# Fitting a nanobody to the surface of ClpS

The binder studied here covers a patch of the bacterial ATP-dependent Clp protease adapter protein ClpS where a loop meets helices. The loop is largely polar and carries aspartates, while the helices present methionine, valine and leucine side chains alongside acidic residues and histidines.

Target sequence: MPAPHTDTTRQQDRLEQHTPPPKQYGVFLINDDYTPMDFVVGILQDIFRLPEERAVAVMLQVHHEGKGLCGIYQKDIAETKSHQVHSRAKQAGHPLLSTVEEV

Starting nanobody (VHH) sequence: EVQLVESGGGVVQPGGSLRLSCAASGFTSSILFMSWVRQAPGKGPEWVSSIYLKGIEMMYADSVKGRFTISRDNSKNTLYLQMNSLRPEDTALYYCAKDGRHDGPFPRSSQGTLVTVSS

The predicted pose of the binder on its target:
Amino acid sequence: MPAPHTDTTRQQDRLEQHTPPPKQYGVFLINDDYTPMDFVVGILQDIFRLPEERAVAVMLQVHHEGKGLCGIYQKDIAETKSHQVHSRAKQAGHPLLSTVEEV
Amino acid sequence: EVQLVESGGGVVQPGGSLRLSCAASGFTSSILFMSWVRQAPGKGPEWVSSIYLKGIEMMYADSVKGRFTISRDNSKNTLYLQMNSLRPEDTALYYCAKDGRHDGPFPRSSQGTLVTVSS
Repeated sequence: MPAPHTDTTRQQDRLEQHTPPPKQYGVFLINDDYTPMDFVVGILQDIFRLPEERAVAVMLQVHHEGKGLCGIYQKDIAETKSHQVHSRAKQAGHPLLSTVEEV
Repeated sequence: EVQLVESGGGVVQPGGSLRLSCAASGFTSSILFMSWVRQAPGKGPEWVSSIYLKGIEMMYADSVKGRFTISRDNSKNTLYLQMNSLRPEDTALYYCAKDGRHDGPFPRSSQGTLVTVSS
């Protein structure tokens, strides 16, 4: 019953008719010369749930390219994660900036 | 818990070279980066270079790229900074630091080693 036919089939049809697919937003970190690299890796692991190797790779991208993509989310989630970055950075006394950009 | 001892500083002419060492003890497995930081007289600390302890990645401030090389010898628990083509503006107290968890301006946890570049 759940796999081939469910009450969700009609909910899916109504959802497709009345609600557009959610737009996707990238959350980026912006390079600065003051925020410690370990802190940036920690942000990427804790807020964006990246494994250590991926978190280091993103931090290096931020350092070398000026910004790095942390993850892609629906708008409200992306804004929440960006706020969490700013809140953690402010609490630790770092100028780390994140941005949210539609992708 | 981590103890850091710097050495290798001295007086050198512009264009000269020095190799700094940082002997580390009491190391914890959670440390991801080690860094060199310098503080010129009357100025705040300036990040110079970092190395990722679990890989080969090395990072440099723009002011030292191409002139300084960070490296490490895991068998001796020692971090190095090879400084070439030294300039008077490189004059500073140099110290090593573990990255990331220090508040605000990084309080110096070690004495550092003085580098003076003068003619």

All structures and binding effects described here are computed, and none has been measured. Residues are numbered sequentially along each chain, without an antibody numbering scheme. Each design is made from the current lead, the best sequence so far, and compared with it. The starting nanobody is the first lead, and its position on ClpS cannot be modelled with confidence.

## 1. Phe33Asn

What happens when Phe33Asn replaces an aromatic ring in the binder with a small amide?

Prediction: Predicted affinity decreases, and Phe33 stays. Neither sequence has a reliable placement on the target, so contacts cannot explain the result. Asparagine offers much less nonpolar surface to bury, which may be the cost.

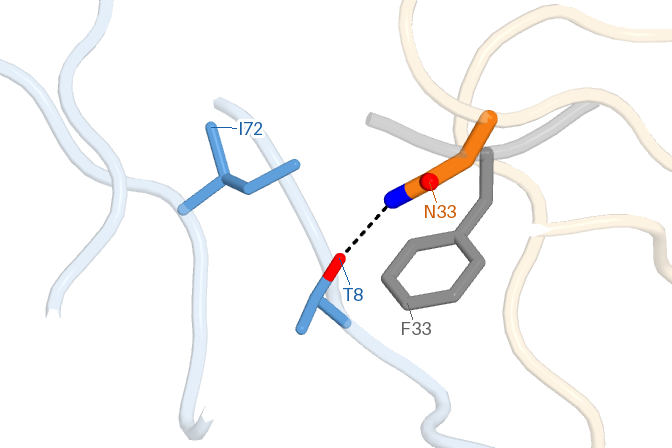
Phe33Asn with target Thr8 and Ile72, the old binder laid onto the new pose; in close-ups the old side chain is gray, the new one orange and target residues blue. Throughout, dashed lines are the polar contacts of just the one model drawn; some don't hold up in repeat predictions, and the text doesn't count them.

## 2. Asp99His

How does the binder respond to Asp99His, which trades a carboxylate for an imidazole ring?

Prediction: Predicted binding is weaker, so the lead is unchanged. Histidine is larger than aspartate and mostly neutral, but with the pose uncertain before and after, the effects of size and charge cannot be separated.

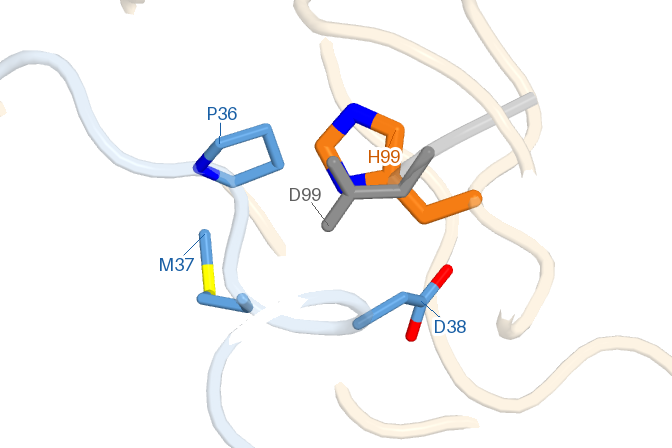
Asp99His, shown with target Pro36, Met37 and Asp38.

## 3. Leu32Val

Leu32Val shortens a hydrophobic side chain of the binder. What follows?

Prediction: Predicted affinity decreases, and Leu32 is retained. Valine has less reach and branches closer to the backbone. Either could impair packing, although there is no dependable model of the complex in which to check this.

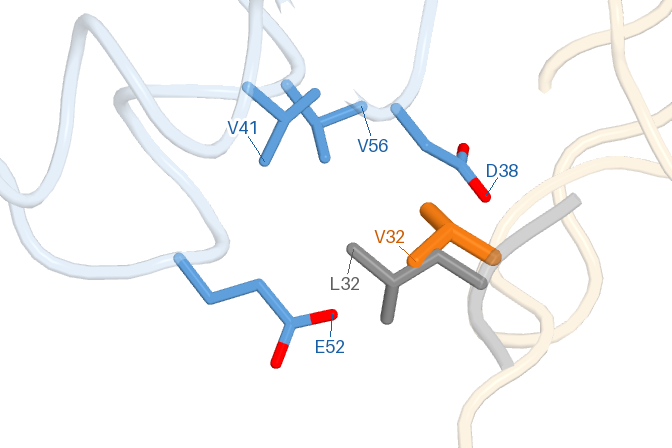
Leu32Val, shown with target Asp38, Val41, Glu52 and Val56.

## 4. Phe33Tyr

What is the effect of Phe33Tyr, which keeps the binder's ring and adds a hydroxyl?

Prediction: The design has weaker predicted binding and is set aside. Its placement remains unresolved. Together with design 1, it hints that position 33 tolerates polar groups poorly.

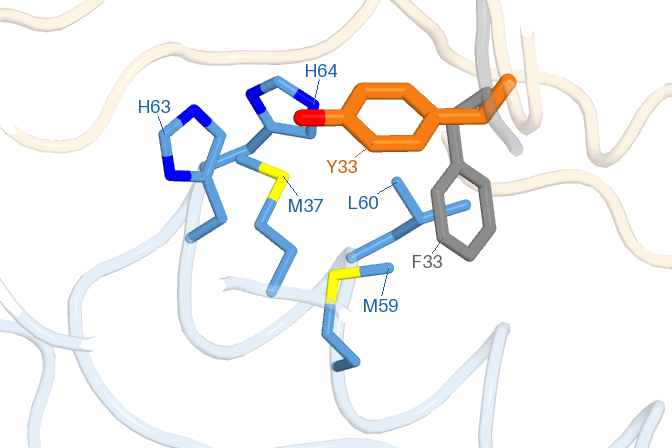
Phe33Tyr with target Met37, Met59, Leu60, His63 and His64, the old binder laid onto the new pose.

## 5. Gly100Asp

Gly100Asp puts an acidic side chain into the binder's third hypervariable loop, CDR3. How does the design fare?

Prediction: Predicted affinity decreases, and the lead keeps Gly100. No trustworthy contacts are available for either residue. An added negative charge might be repelled by the target's acidic residues.

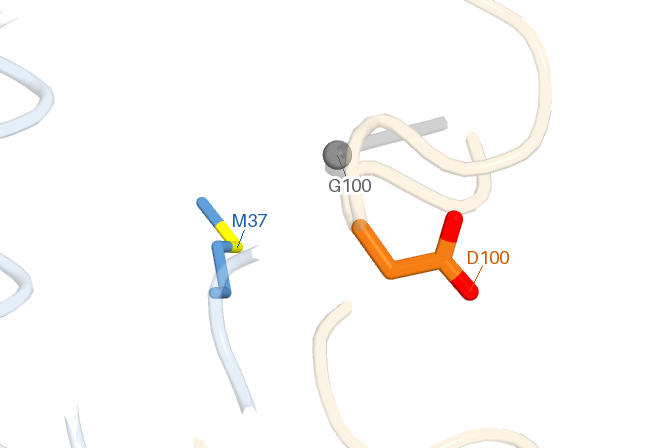
Gly100Asp with target Met37, the old binder laid onto the new pose.

## 6. Asp99Tyr

What does a large aromatic side chain do when Asp99Tyr introduces it into the same loop?

Prediction: It makes predicted binding weaker, and Asp99 stays. As with histidine, a ring does less well than the short acid, but the binding geometry is too uncertain to show why.

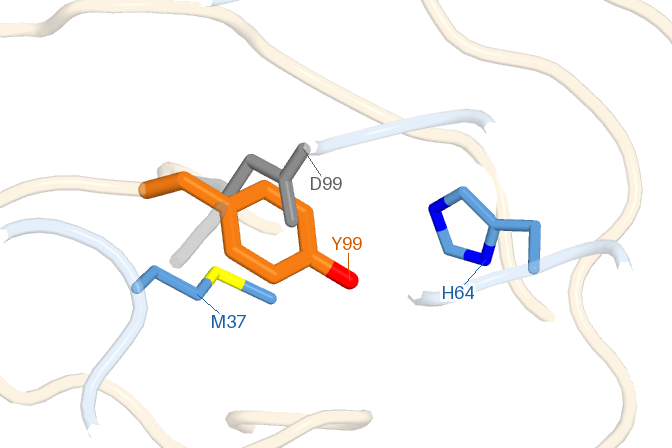
Asp99Tyr with target Met37 and His64, the old binder laid onto the new pose.

## 7. Lys54Ser/Asp99Tyr

Lys54Ser/Asp99Tyr removes both a positive and a negative charge from the binder. How does it compare with the current lead?

Prediction: Predicted affinity decreases, and neither substitution is kept. The complex again has no settled arrangement. Since Asp99Tyr is unfavorable alone, the result says little about Lys54Ser.

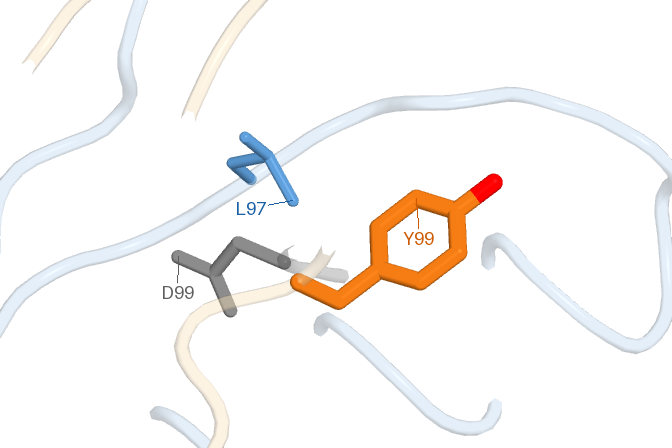
Asp99Tyr from this pair, with target Leu97 and the old binder laid onto the new pose.

## 8. Tyr52Arg/Gly100Arg

What comes of adding positive charge to the binder through Tyr52Arg/Gly100Arg?

Prediction: Predicted affinity is about the same, and the starting sequence remains the lead. Unlike that sequence, this design can be placed on the target. Binder Arg52 forms salt bridges with target Glu52 and Glu53 and rests against Val56. Binder Arg100 hydrogen-bonds to target His63 and the Asp32 backbone, and lies against Asp33.

Arginine is a chemically reasonable partner for this acidic surface, but the cost of stripping water from charged groups, or of losing the tyrosine, may offset the new contacts.

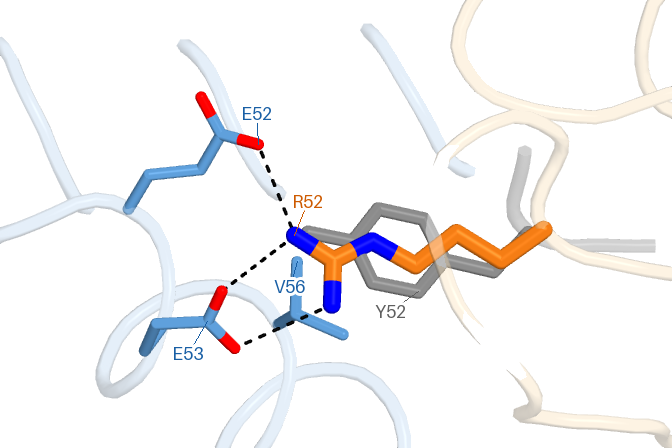
Tyr52Arg, shown with target Glu52, Glu53 and Val56.

## 9. Asp103Gly

Asp103Gly removes an acidic side chain from the binder's CDR3. What is the result?

Prediction: Predicted affinity increases, and this design becomes the current lead. The previously uncertain complex now has a defined pose, in which binder Gly103 only grazes target Tyr34. So light a contact is unlikely to explain the gain. More plausibly, losing the carboxylate relieves repulsion from target Asp32 and Asp33, or glycine lets CDR3 adopt a better-fitting shape.

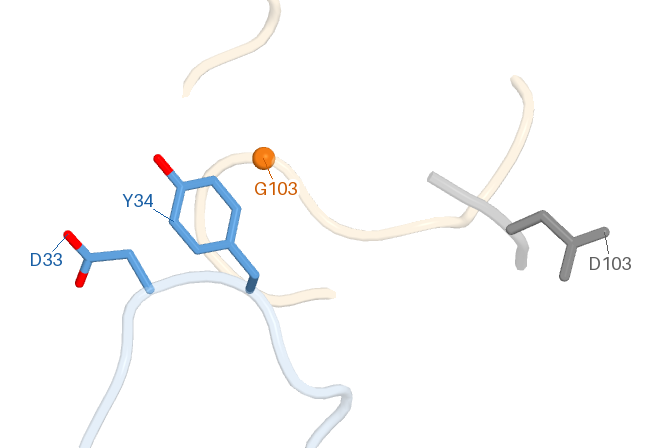
Asp103Gly with target Asp33 and Tyr34, the old binder laid onto the new pose.

## 10. Phe33His

With Gly103 in place, how does the binder take Phe33His, an exchange of one ring for another?

Prediction: Predicted binding is far weaker, and Phe33 stays. In the lead, its ring sits against target Met37, Val41 and Met59, whereas the histidine design cannot be placed reliably. A smaller, polar ring probably makes a poor partner for these nonpolar side chains, in keeping with the asparagine and tyrosine results.

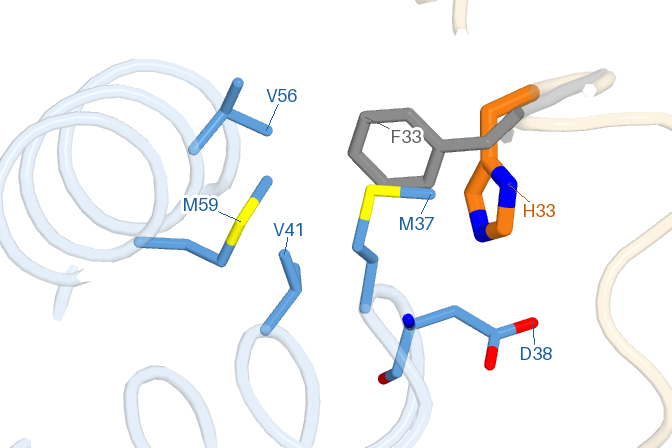
Phe33His with target Met37, Asp38, Val41, Val56 and Met59, the variant laid onto the earlier design's pose.

## 11. His102Arg

What changes when His102Arg gives the binder a longer, positively charged side chain?

Prediction: Predicted affinity is essentially unchanged, so the lead stands. Binder His102 lies against target Asp33, and their backbones share a hydrogen bond. Arg102 instead hydrogen-bonds to target Asn31, His63 and the Asp32 backbone, and presses against Met37 and His63.

Binder Gly103 takes over the backbone bond to target Asp33. Meanwhile, binder Trp47 loses its packing against target His63, and binder Asp99 loses both packing and a close like-charge approach to target Asp38. The gains and losses appear to cancel.

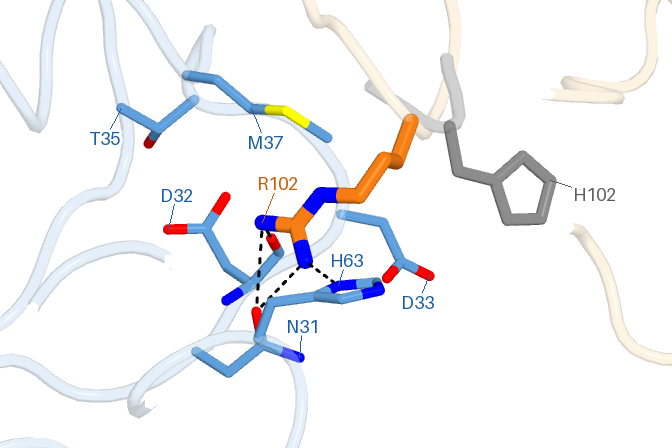
His102Arg, shown with target Asn31, Asp32, Asp33, Thr35, Met37 and His63.

## 12. Asp99Trp

Asp99Trp installs the bulkiest side chain in the binder's CDR3. What does it do?

Prediction: Predicted affinity decreases sharply, and the substitution is dropped. Binder Asp99 hydrogen-bonds to the backbone of target Asp38, despite lying near that residue's negative charge. With tryptophan, the pose becomes uncertain. An indole cannot accept a hydrogen bond as a carboxylate does, and it may also be too large for the space.

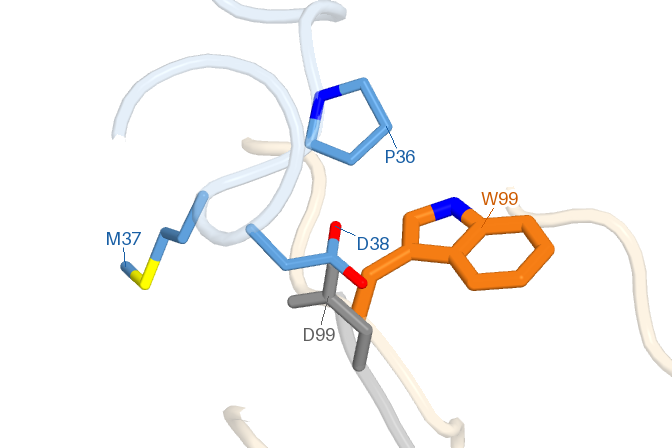
Asp99Trp, shown with target Pro36, Met37 and Asp38.

## 13. Asp99Arg

What if Asp99Arg reverses the charge at that binder position?

Prediction: Predicted binding is much weaker, and Asp99 is kept. Arginine might be expected to turn repulsion from target Asp38 into attraction, yet no well-defined complex results. A backbone NH needs an acceptor, and the arginine side chain is a donor. The aspartate's hydrogen bond and compact size seem to matter more than the nearby like charge.

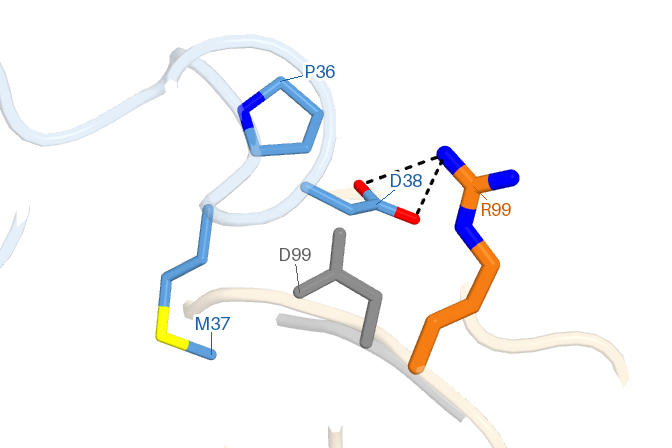
Asp99Arg, shown with target Pro36, Met37 and Asp38.

## 14. Ile56Gly/His102Arg

How does the binder fare with Ile56Gly/His102Arg, which pairs the arginine of design 11 with the removal of a side chain elsewhere?

Prediction: Predicted binding is stronger, and both substitutions enter the current lead. Binder position 56 makes no consistent target contact as either isoleucine or glycine. Arg102 again exchanges the histidine's contacts with target Asp33 for hydrogen bonds to Asn31, His63 and the Asp32 backbone, plus packing against Met37 and His63.

Binder Lys54 now leans on target Glu52, and the binder's Gly100 backbone hydrogen-bonds to target Asp38 and the Met37 backbone. Binder Asp99 loses its packing and like-charge approach to target Asp38, and binder Arg101 loses its hydrogen bond to target Asn31.

Because His102Arg alone is neutral, the gain appears to need Gly56, by itself or in concert with the arginine. Its effect is presumably indirect, perhaps through loop shape.

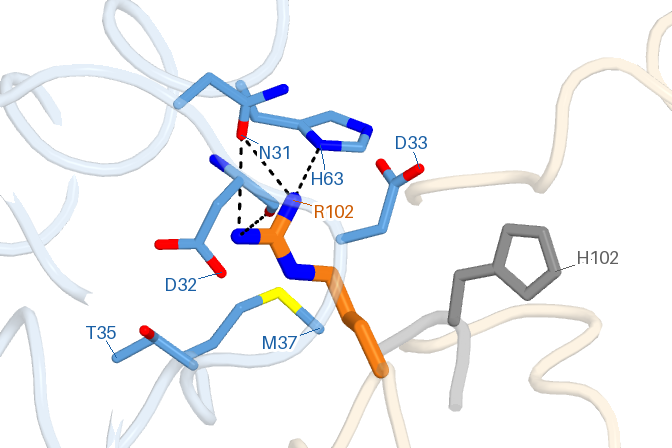
His102Arg from this pair, shown with target Asn31, Asp32, Asp33, Thr35, Met37 and His63.

## 15. Phe33Ile

Phe33Ile keeps binder position 33 hydrophobic but removes its ring. What is the outcome?

Prediction: Predicted affinity decreases, and the lead keeps Phe33. The ring spans target Met37, Asp38, Val41 and Met59, while isoleucine reaches only Met37. The binder also loses the Lys54 packing and Gly100 hydrogen bonds gained in design 14. New contacts from binder Asp99 to target Pro36, and from binder Arg101 to target Tyr34, do not compensate. The site seems to need the ring's breadth as well as its nonpolar character.

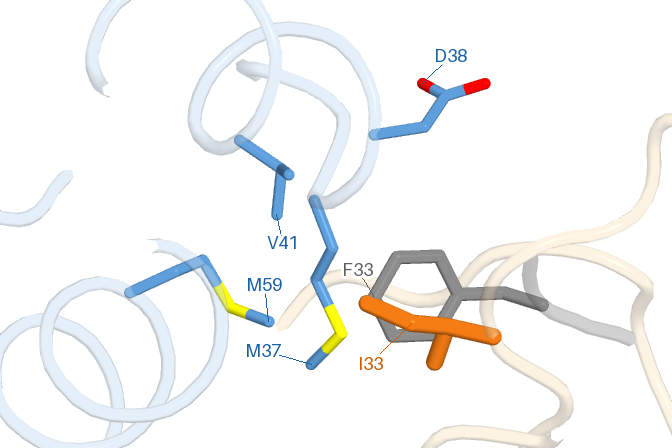
Phe33Ile, shown with target Met37, Asp38, Val41 and Met59.

## 16. Gly100Val

What happens when Gly100Val replaces a flexible binder residue with a branched, nonpolar one?

Prediction: Predicted affinity increases greatly, making this the current lead. The Gly100 backbone hydrogen-bonds to target Met37 and Asp38, whereas Val100 merely brushes Met37. Elsewhere, binder Phe33 now reaches target Val56, and binder Asp99 gains packing against target Pro36 and a hydrogen bond to the Met37 backbone. Binder Lys54 gives up its salt bridge and packing with target Glu52, and binder Arg101 leaves target Pro36.

Valine's own contacts do not explain the gain. It may restrict CDR3 to a shape that seats its neighbors better, without the charge that aspartate brings in design 5.

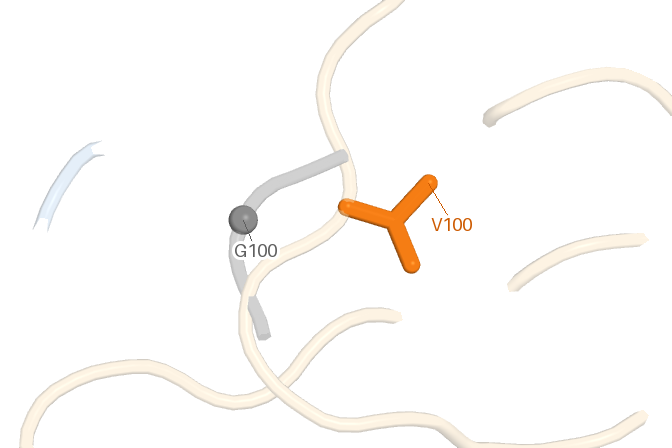
Gly100Val, the old binder laid onto the new pose, with no target residue close enough to be drawn.

## 17. Asp99Leu

Asp99Leu swaps the binder's aspartate for a nonpolar residue of similar shape. How does the design compare?

Prediction: Predicted binding is far weaker, so Asp99 remains. The aspartate fits against target Pro36, Met37 and Asp38 and hydrogen-bonds to the backbones of Met37 and Asp38. Leucine retains only the Pro36 contact. Binder Arg101 also loses its hydrogen bonds to target Asn31 and the Asp32 backbone, along with its packing against Asp33. Shape alone seems insufficient, and the carboxylate probably anchors this part of CDR3.

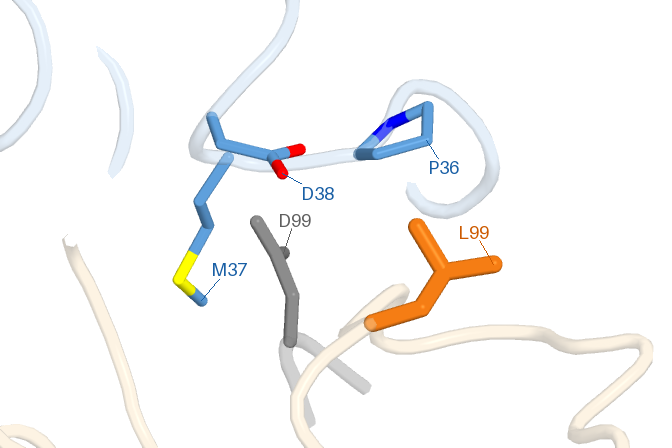
Asp99Leu, shown with target Pro36, Met37 and Asp38.

## 18. Tyr52Lys

What is the effect of Tyr52Lys, which replaces a binder ring with a flexible, positively charged chain?

Prediction: Predicted affinity decreases steeply, and Tyr52 stays. The tyrosine hydrogen-bonds to target Glu52 and rests on Val56, while lysine leaves the binder's placement in doubt. Positive charge near target Glu52 and Glu53 apparently cannot replace that mix of polar contact and packing. Arginine supplies both in design 8, although its different background and accompanying substitution limit the comparison.

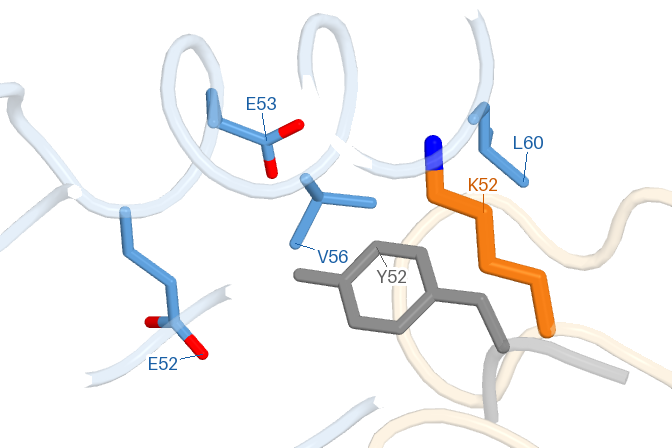
Tyr52Lys, shown with target Glu52, Glu53, Val56 and Leu60.

## What ClpS wants from a binder

The best design overall is design 16, which carries Ile56Gly/Gly100Val/His102Arg/Asp103Gly. Its predicted binding is far stronger than that of the starting nanobody, and its interface is modelled with confidence.

Final sequence: EVQLVESGGGVVQPGGSLRLSCAASGFTSSILFMSWVRQAPGKGPEWVSSIYLKGGEMMYADSVKGRFTISRDNSKNTLYLQMNSLRPEDTALYYCAKDVRRGGPFPRSSQGTLVTVSS

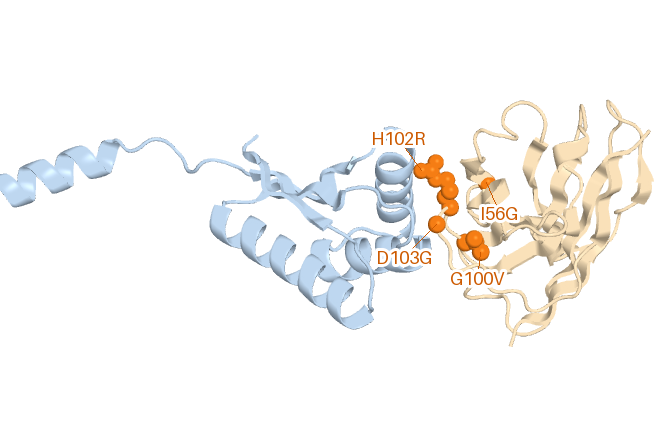
The whole final complex, with the target pale blue, the binder pale orange and the side chains that differ from the start as orange spheres.

Over the target's helices, the predictions favor broad nonpolar packing. Binder Phe33 covers target Met37, Asp38, Val41, Val56 and Met59, and binder Leu32 adjoins target Asp38 and Val41. Binder Tyr52 offers a ring to target Val56 and a hydrogen bond to Glu52. Other contacts are not tested individually: binder Lys54 forms a salt bridge with target Glu53, binder Glu57 meets target Leu60, and the binder's own Met59 lies against target Met37, Leu60 and His63.

Along the target's loop and the adjoining helix, the predictions favor a short hydrogen-bond acceptor, binder Asp99, facing the backbones of target Met37 and Asp38. Binder Arg101 stretches along the loop, hydrogen-bonding to target Asn31 and the backbones of Asp32 and Thr35. In this design, target Asp33 forms a salt bridge with binder Arg102 and a backbone hydrogen bond with binder Gly103. Valine at binder position 100 and, alongside Arg102, glycine at 56 are also favored, probably for their effects on loop shape.

The predictions argue against smaller or more polar residues at binder position 33, valine at 32, lysine at 52, and aspartate at 100 or 103. They also argue against replacing Asp99 merely because it sits near a like charge, since every alternative tried there weakens predicted binding.